Editing a nanobody against a bacterial phosphatidylinositol kinase

The nanobody covered a small patch on its target, a bacterial phosphatidylinositol kinase, or possibly one domain of it. The patch consisted of a short helical stretch, the loops flanking it, and another loop segment further along the chain.

Target sequence: MRSARILNHGQVAGLLEELLDGTFRFSYDPMYLASDKPPISLTLPKSEGPFVAPTLFPYFFGLLSEGSARELQVQTLNIDEDDTFGLLVATGEDTVGSVSIERLT

Starting nanobody: EVQLVESGGGLVQAGESLRLSCAASGSVSDIIVMGWYRQPPGKQREGVAAITSGDDADYAESVKGRFAISKANAKNTVYLQMNSLRPEDTAVYYCKVTTRDGQYWGQGTQVTVSS

Modelled complex:
Amino acid sequence: MRSARILNHGQVAGLLEELLDGTFRFSYDPMYLASDKPPISLTLPKSEGPFVAPTLFPYFFGLLSEGSARELQVQTLNIDEDDTFGLLVATGEDTVGSVSIERLT
Amino acid sequence: EVQLVESGGGLVQAGESLRLSCAASGSVSDIIVMGWYRQPPGKQREGVAAITSGDDADYAESVKGRFAISKANAKNTVYLQMNSLRPEDTAVYYCKVTTRDGQYWGQGTQVTVSS
């Protein structure tokens, strides 16, 4: 099981987990959920959670590097090209937009 | 529609404890999260603690280890136990409830901590 903290504008927004069976789980942080901040995605509305999916949620999948940048990550970081959690964390500190990813485990 | 009734504020000495309560009524079946905010004198309102309907809780860094949020589901009531109070905890404390329909605020209760 691997997990990452999701931040929005520097505030902890939630927890993304890859479970042992390969499913993904996302839960908003309680204080983010209580705040006036918007959901990180329209597909992940603010609710008490958790969200569960068999593959990486579309919002997070859209943050991944593509093309030669992704190929470079796969080669230099020794990450399987199908390891979407690993690729997300590898991108994480410098995503486009307001969201950043901090690996926890 | 949700109505909130707050209680438990007051004047205490540094190091003492207070317990705040907030009872929610009305359309309470859709509550997602309940929480506490505070507004110190001359400052902007800041988050203190929140708890989800599933009992997940988190806190502002400045209160971790001293404050505890809890709820009584049968009463739709959220509590804030405030231990080891410091003068910088002086503020108006607000209950906030988020439902699928919107967000609701209590009227606020004054907490004053003297040294």

Residues are numbered sequentially along each chain, without an antibody numbering scheme. All structures and outcomes here were computed, and none was measured. Each mutant was made from the best design so far, called the reference, and compared with it.

Predicted binding for the first mutant, I32N, was weaker than for the reference. In CDR1, I32 had rested against the target's L33, S47 and E48, and asparagine left the model without a reliable pose. A polar amide was probably a poor substitute for that hydrophobic packing.

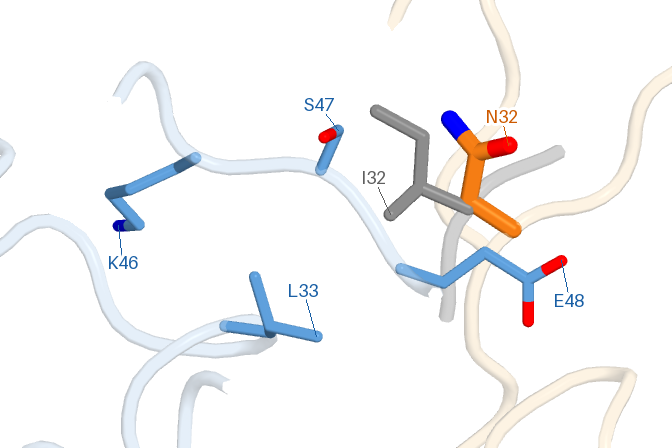
I32N near target L33, S47 and E48, with the old side chain gray, the new one orange and target residues blue. In every panel, a dashed line is a polar contact in that particular model; some don't hold up in repeat predictions, and the text doesn't count them.

With K96Y in place, the binder was predicted to bind far worse. K96, in CDR3, had formed a salt bridge with target D36 and a hydrogen bond to the backbone of target A34. The mutant could not be placed confidently, plausibly because tyrosine lacks the positive charge.

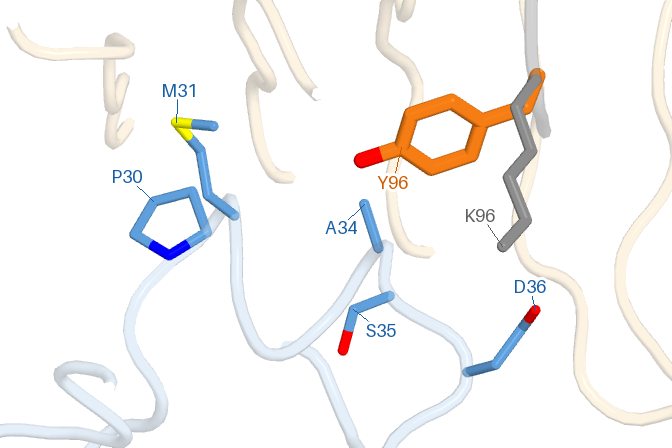
K96Y, laid onto the earlier pose, near target A34, S35 and D36.

I32T was a computed step backward. Threonine only grazed target E48 and gave up the packing on L33 and S47. The binder's S53 gained a backbone hydrogen bond to E48, which apparently did not make up for the smaller, more polar side chain.

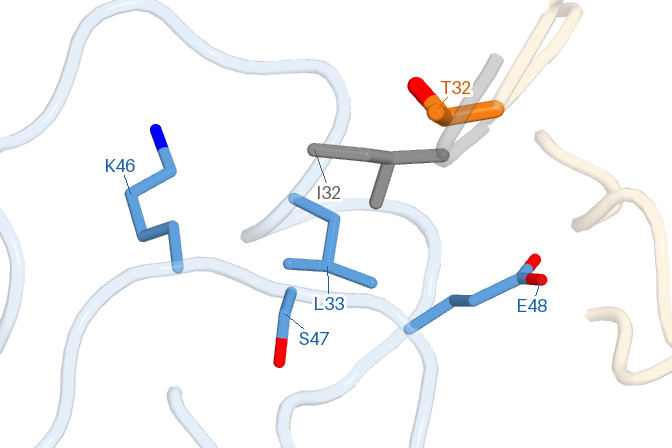
I32T near target L33, S47 and E48.

Modelled binding strength rose with D58S. In CDR2, D58 had held its negative charge close to target D29. Serine hydrogen-bonded to D29 and to the backbone of target M31 while still touching P30, so a likely repulsion became an attraction. This mutant became the reference.

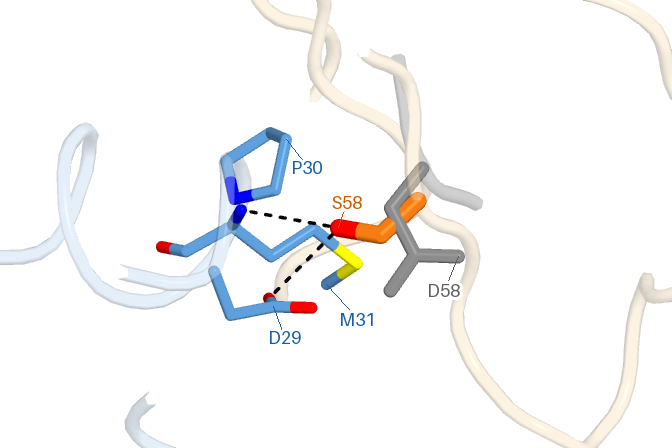
D58S near target D29, P30 and M31.

Carrying Y59L, the binder was expected to bind about as well as the reference. Tyrosine and leucine both merely brushed target M31, so this CDR2 position probably had little to lose. The edit was not kept.

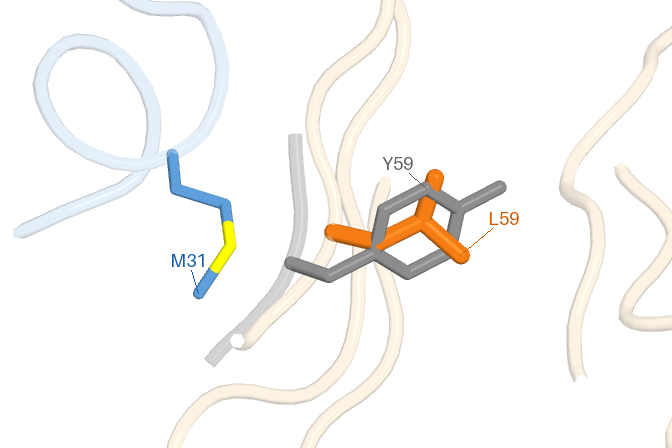
Y59L near target M31.

S58R brought a large predicted regression. Serine's hydrogen bonds to target D29 and M31 gave way to an unreliable pose. Arginine might seem a natural partner for an aspartate, but it was probably too long for this spot.

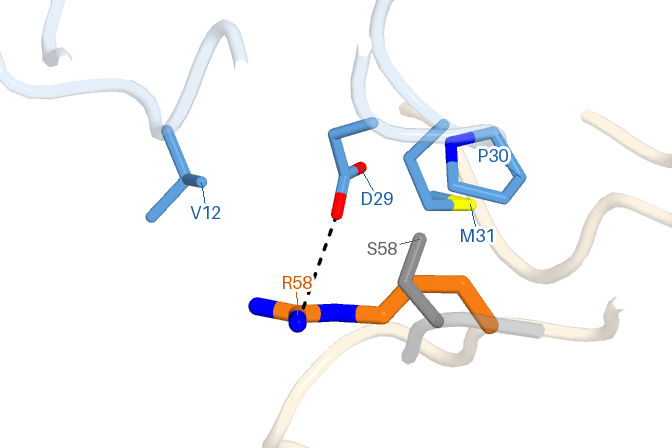
S58R near target D29, P30 and M31.

Computed binding for A50M with S53H fell far below the reference. In CDR2, A50 had sat against target P30 and M31, and S53 had hydrogen-bonded to target E48. No dependable pose emerged. Both edits added bulk, and either could have been responsible.

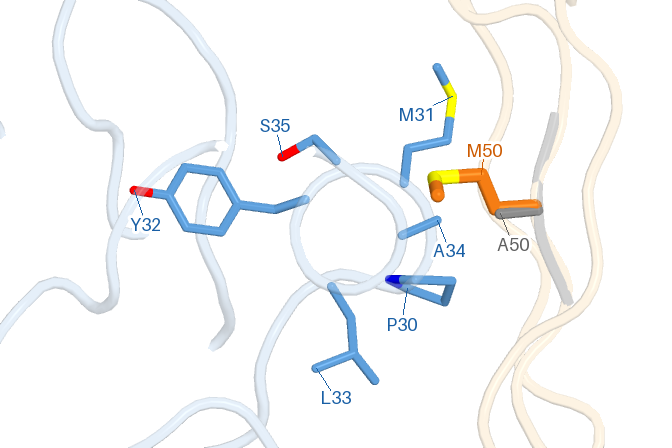
A50M, laid onto the earlier pose, near target P30 and M31.

With K96R, predicted binding stayed about the same. Arginine preserved the salt bridge to target D36 and the hydrogen bond to the A34 backbone, although the binder's S53 lost its bond to target E48. Together with K96Y, this suggested that positive charge mattered here. Lysine stayed.

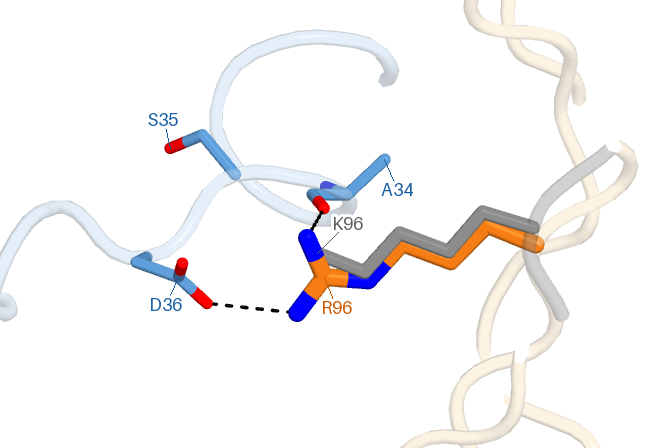
K96R near target A34 and D36.

A57G with S58D was a major setback in the model. Position 57 only skimmed target P30 before and after, while aspartate at 58 traded serine's hydrogen bonds for a like charge beside target D29. The earlier D58S result implicated the aspartate, though a more flexible glycine may have added to the loss.

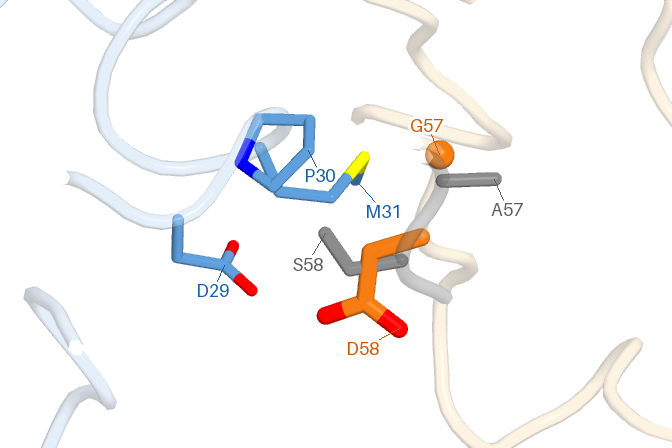
S58D and A57G near target D29, P30 and M31.

Predicted affinity for T98V was higher than for the reference. This CDR3 threonine had scarcely reached target A34, whereas valine packed against it. The two are similar in shape, so replacing a hydroxyl with a methyl probably suited the nonpolar alanine. The edit was carried forward.

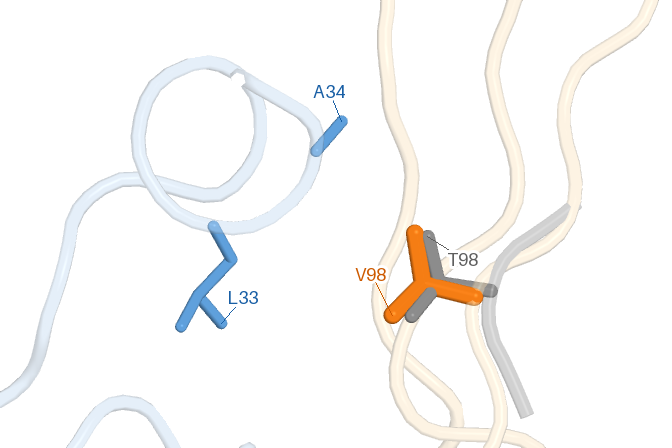
T98V near target L33 and A34.

With G54L and Y59K together, the binder was expected to bind better. G54 in CDR2 had made no lasting contact, but leucine lay against target E48, as the binder's T52 now did too. Position 59 still only brushed target M31. The binder's I32 lost its packing on target S47, and S53 its hydrogen bond to E48. Covering the glutamate's nonpolar stem may have helped, but neither edit was tested alone. Both entered the reference.

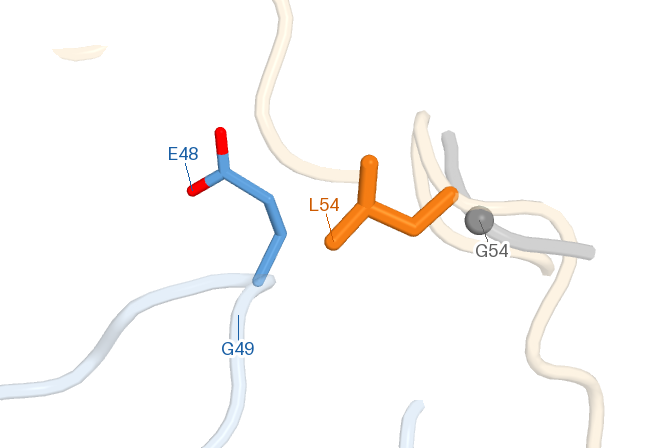
G54L near target E48 and G49.

I51F with R100N was a steep computed decline. Position 51 in CDR2 hardly met target P30 with either side chain. In CDR3, R100 had formed a salt bridge with target E48, while asparagine found no stable partner, and the binder's T52 also lost touch with E48. The missing salt bridge was a plausible cause, although the bulkier phenylalanine could not be ruled out.

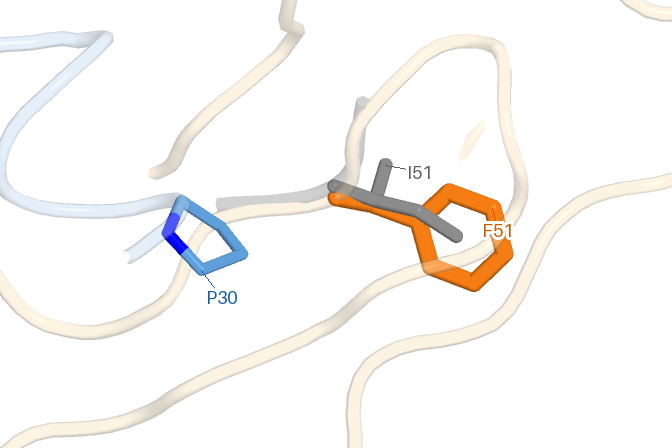
I51F near target P30.

Modelled binding was much weaker for A50W with T52Y. The binder's A50 had fitted against target P30 and M31, and T52 against P30 and E48. With aromatic rings at both positions, the pose became uncertain. As with the mutant containing A50M, crowding near P30 was a possible explanation.

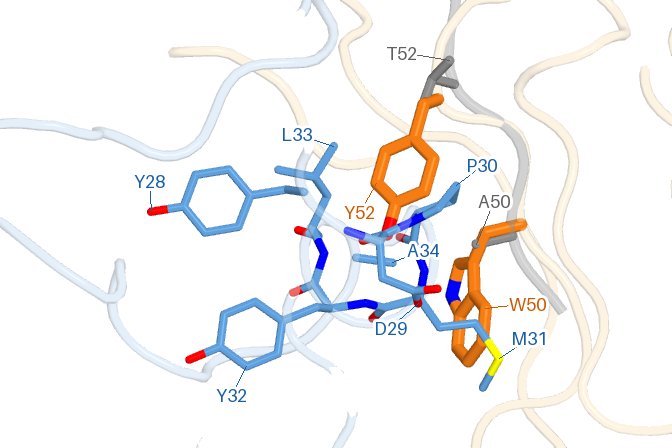
T52Y and A50W, laid onto the earlier pose, near target P30 and M31.

With V33M in place, the binder was predicted to bind far worse. This CDR1 valine had packed on target L33 and A34, and methionine kept only A34. The binder also lost the K96 salt bridge to target D36 and the V98 contact with A34, suggesting that the longer side chain disturbed its neighbours.

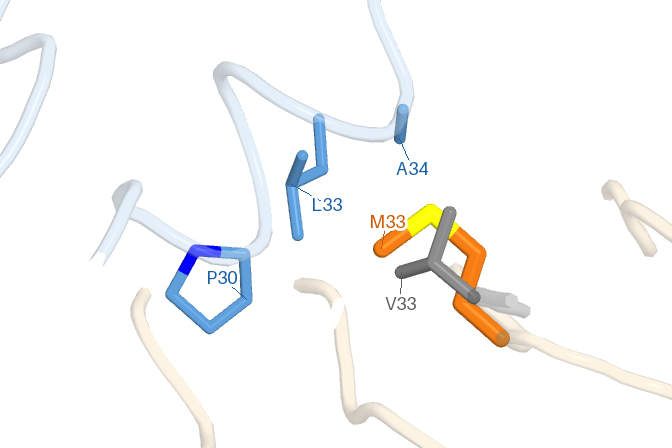
V33M near target L33 and A34.

D56V made no real difference to computed binding. Aspartate and valine both leaned on target P30, so this CDR2 contact did not appear to depend on charge. The reference kept its aspartate.

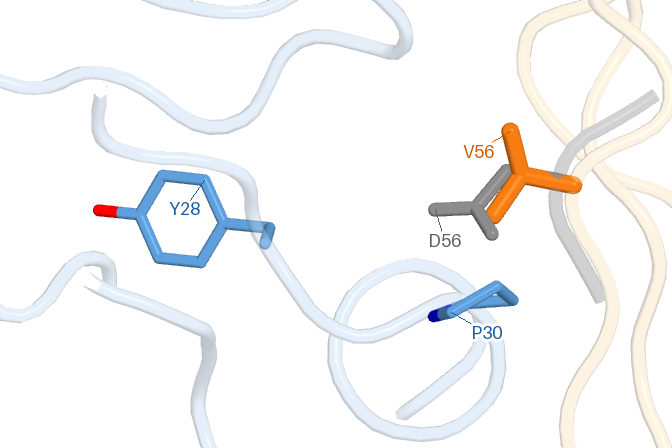
D56V near target Y28 and P30.

Predicted binding strength dropped sharply for D56W with S58Y. Tryptophan only grazed target L15 and P30, where aspartate had packed on P30. Tyrosine lay against P30 and M31 but lacked serine's hydrogen bonds. Elsewhere, the binder's I32 and Y37 gained packing on target S47 and M31 respectively, while T52 lost E48. The new packing apparently could not compensate, though the two edits were not separated.

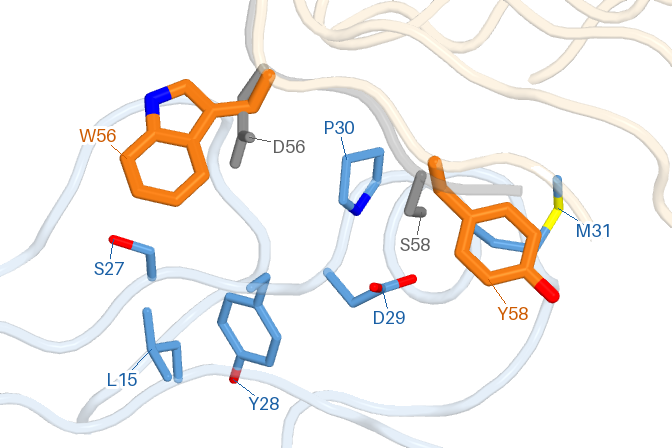
S58Y and D56W near target L15, D29, P30 and M31.

Given D56I and G102A, the binder was expected to bind much as before. Isoleucine maintained the contact with target P30, and position 102 in CDR3 had no consistent target contact with either residue. Neither edit was kept.

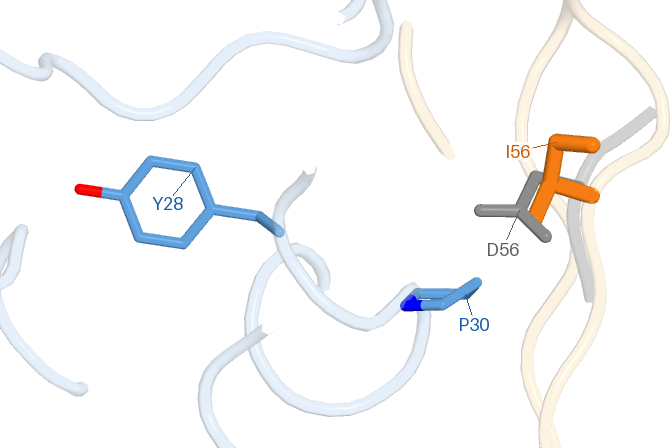
D56I near target Y28 and P30.

V33I with S58Y was a large regression in the predictions. Valine's packing on target L33 and A34 and serine's hydrogen bonds to target D29 and M31 gave way to a pose that could not be trusted. Both mutants containing S58Y had now fared very poorly, though each included another edit.

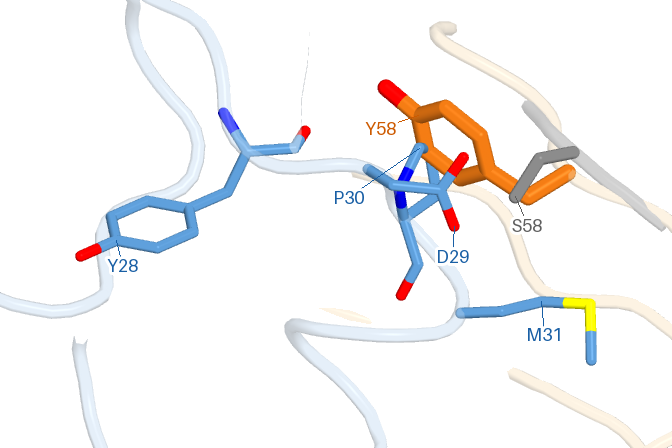
S58Y, laid onto the earlier pose, near target D29, P30 and M31.

Computed affinity for I32F with V33I was lower than for the reference. Phenylalanine reached target L33, S47 and E48, where I32 had by then packed only on E48. Isoleucine at 33 kept valine's contacts with target L33 and A34, and the binder's S53 regained its hydrogen bond to E48. These contacts did not explain the decline.

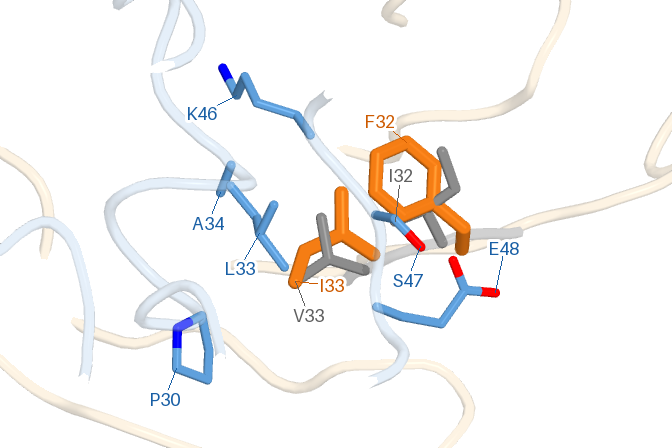
V33I and I32F near target L33, A34, S47 and E48.

The best design overall carried G54L, D58S, Y59K and T98V. It was predicted to bind far better than the starting nanobody, with a confidently modelled interface.

Final nanobody: EVQLVESGGGLVQAGESLRLSCAASGSVSDIIVMGWYRQPPGKQREGVAAITSLDDASKAESVKGRFAISKANAKNTVYLQMNSLRPEDTAVYYCKVVTRDGQYWGQGTQVTVSS

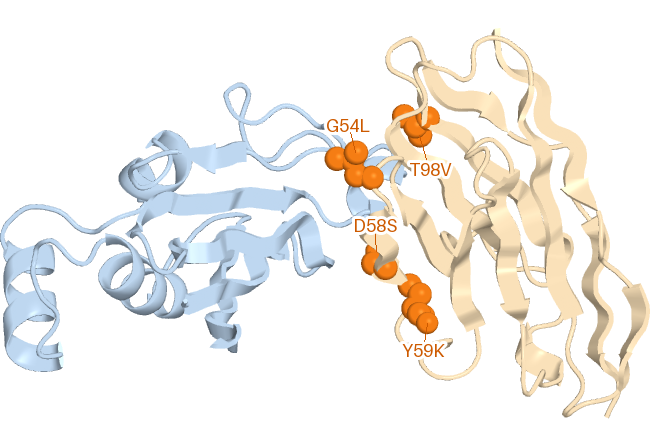
The final complex, with the target pale blue, the binder pale orange and side chains that differ from the start as orange spheres.

Against this target, the predictions favor a close fit over the helical stretch from P30 to A34. On the binder, that means a small hydrogen-bonding serine at 58 beside target D29, compact residues at 50 and 52 over P30, and valines at 33 and 98 against A34, whose backbone also bonds to the binder's framework Y37. The acidic residues nearby appear to want positive partners: lysine or arginine at 96 for target D36, which also accepts a hydrogen bond from the binder's Q103, and probably arginine at 100 for target E48. Hydrophobic I32 and L54 add packing on E48.

Binder positions 56, 59 and 102 tolerated modest changes. The predictions argue against a negative charge or a large side chain at 58, polar replacements at 32, and losing the charge at 96. They also caution against extra bulk at 33, 50 and 52, although much of that evidence came from paired edits.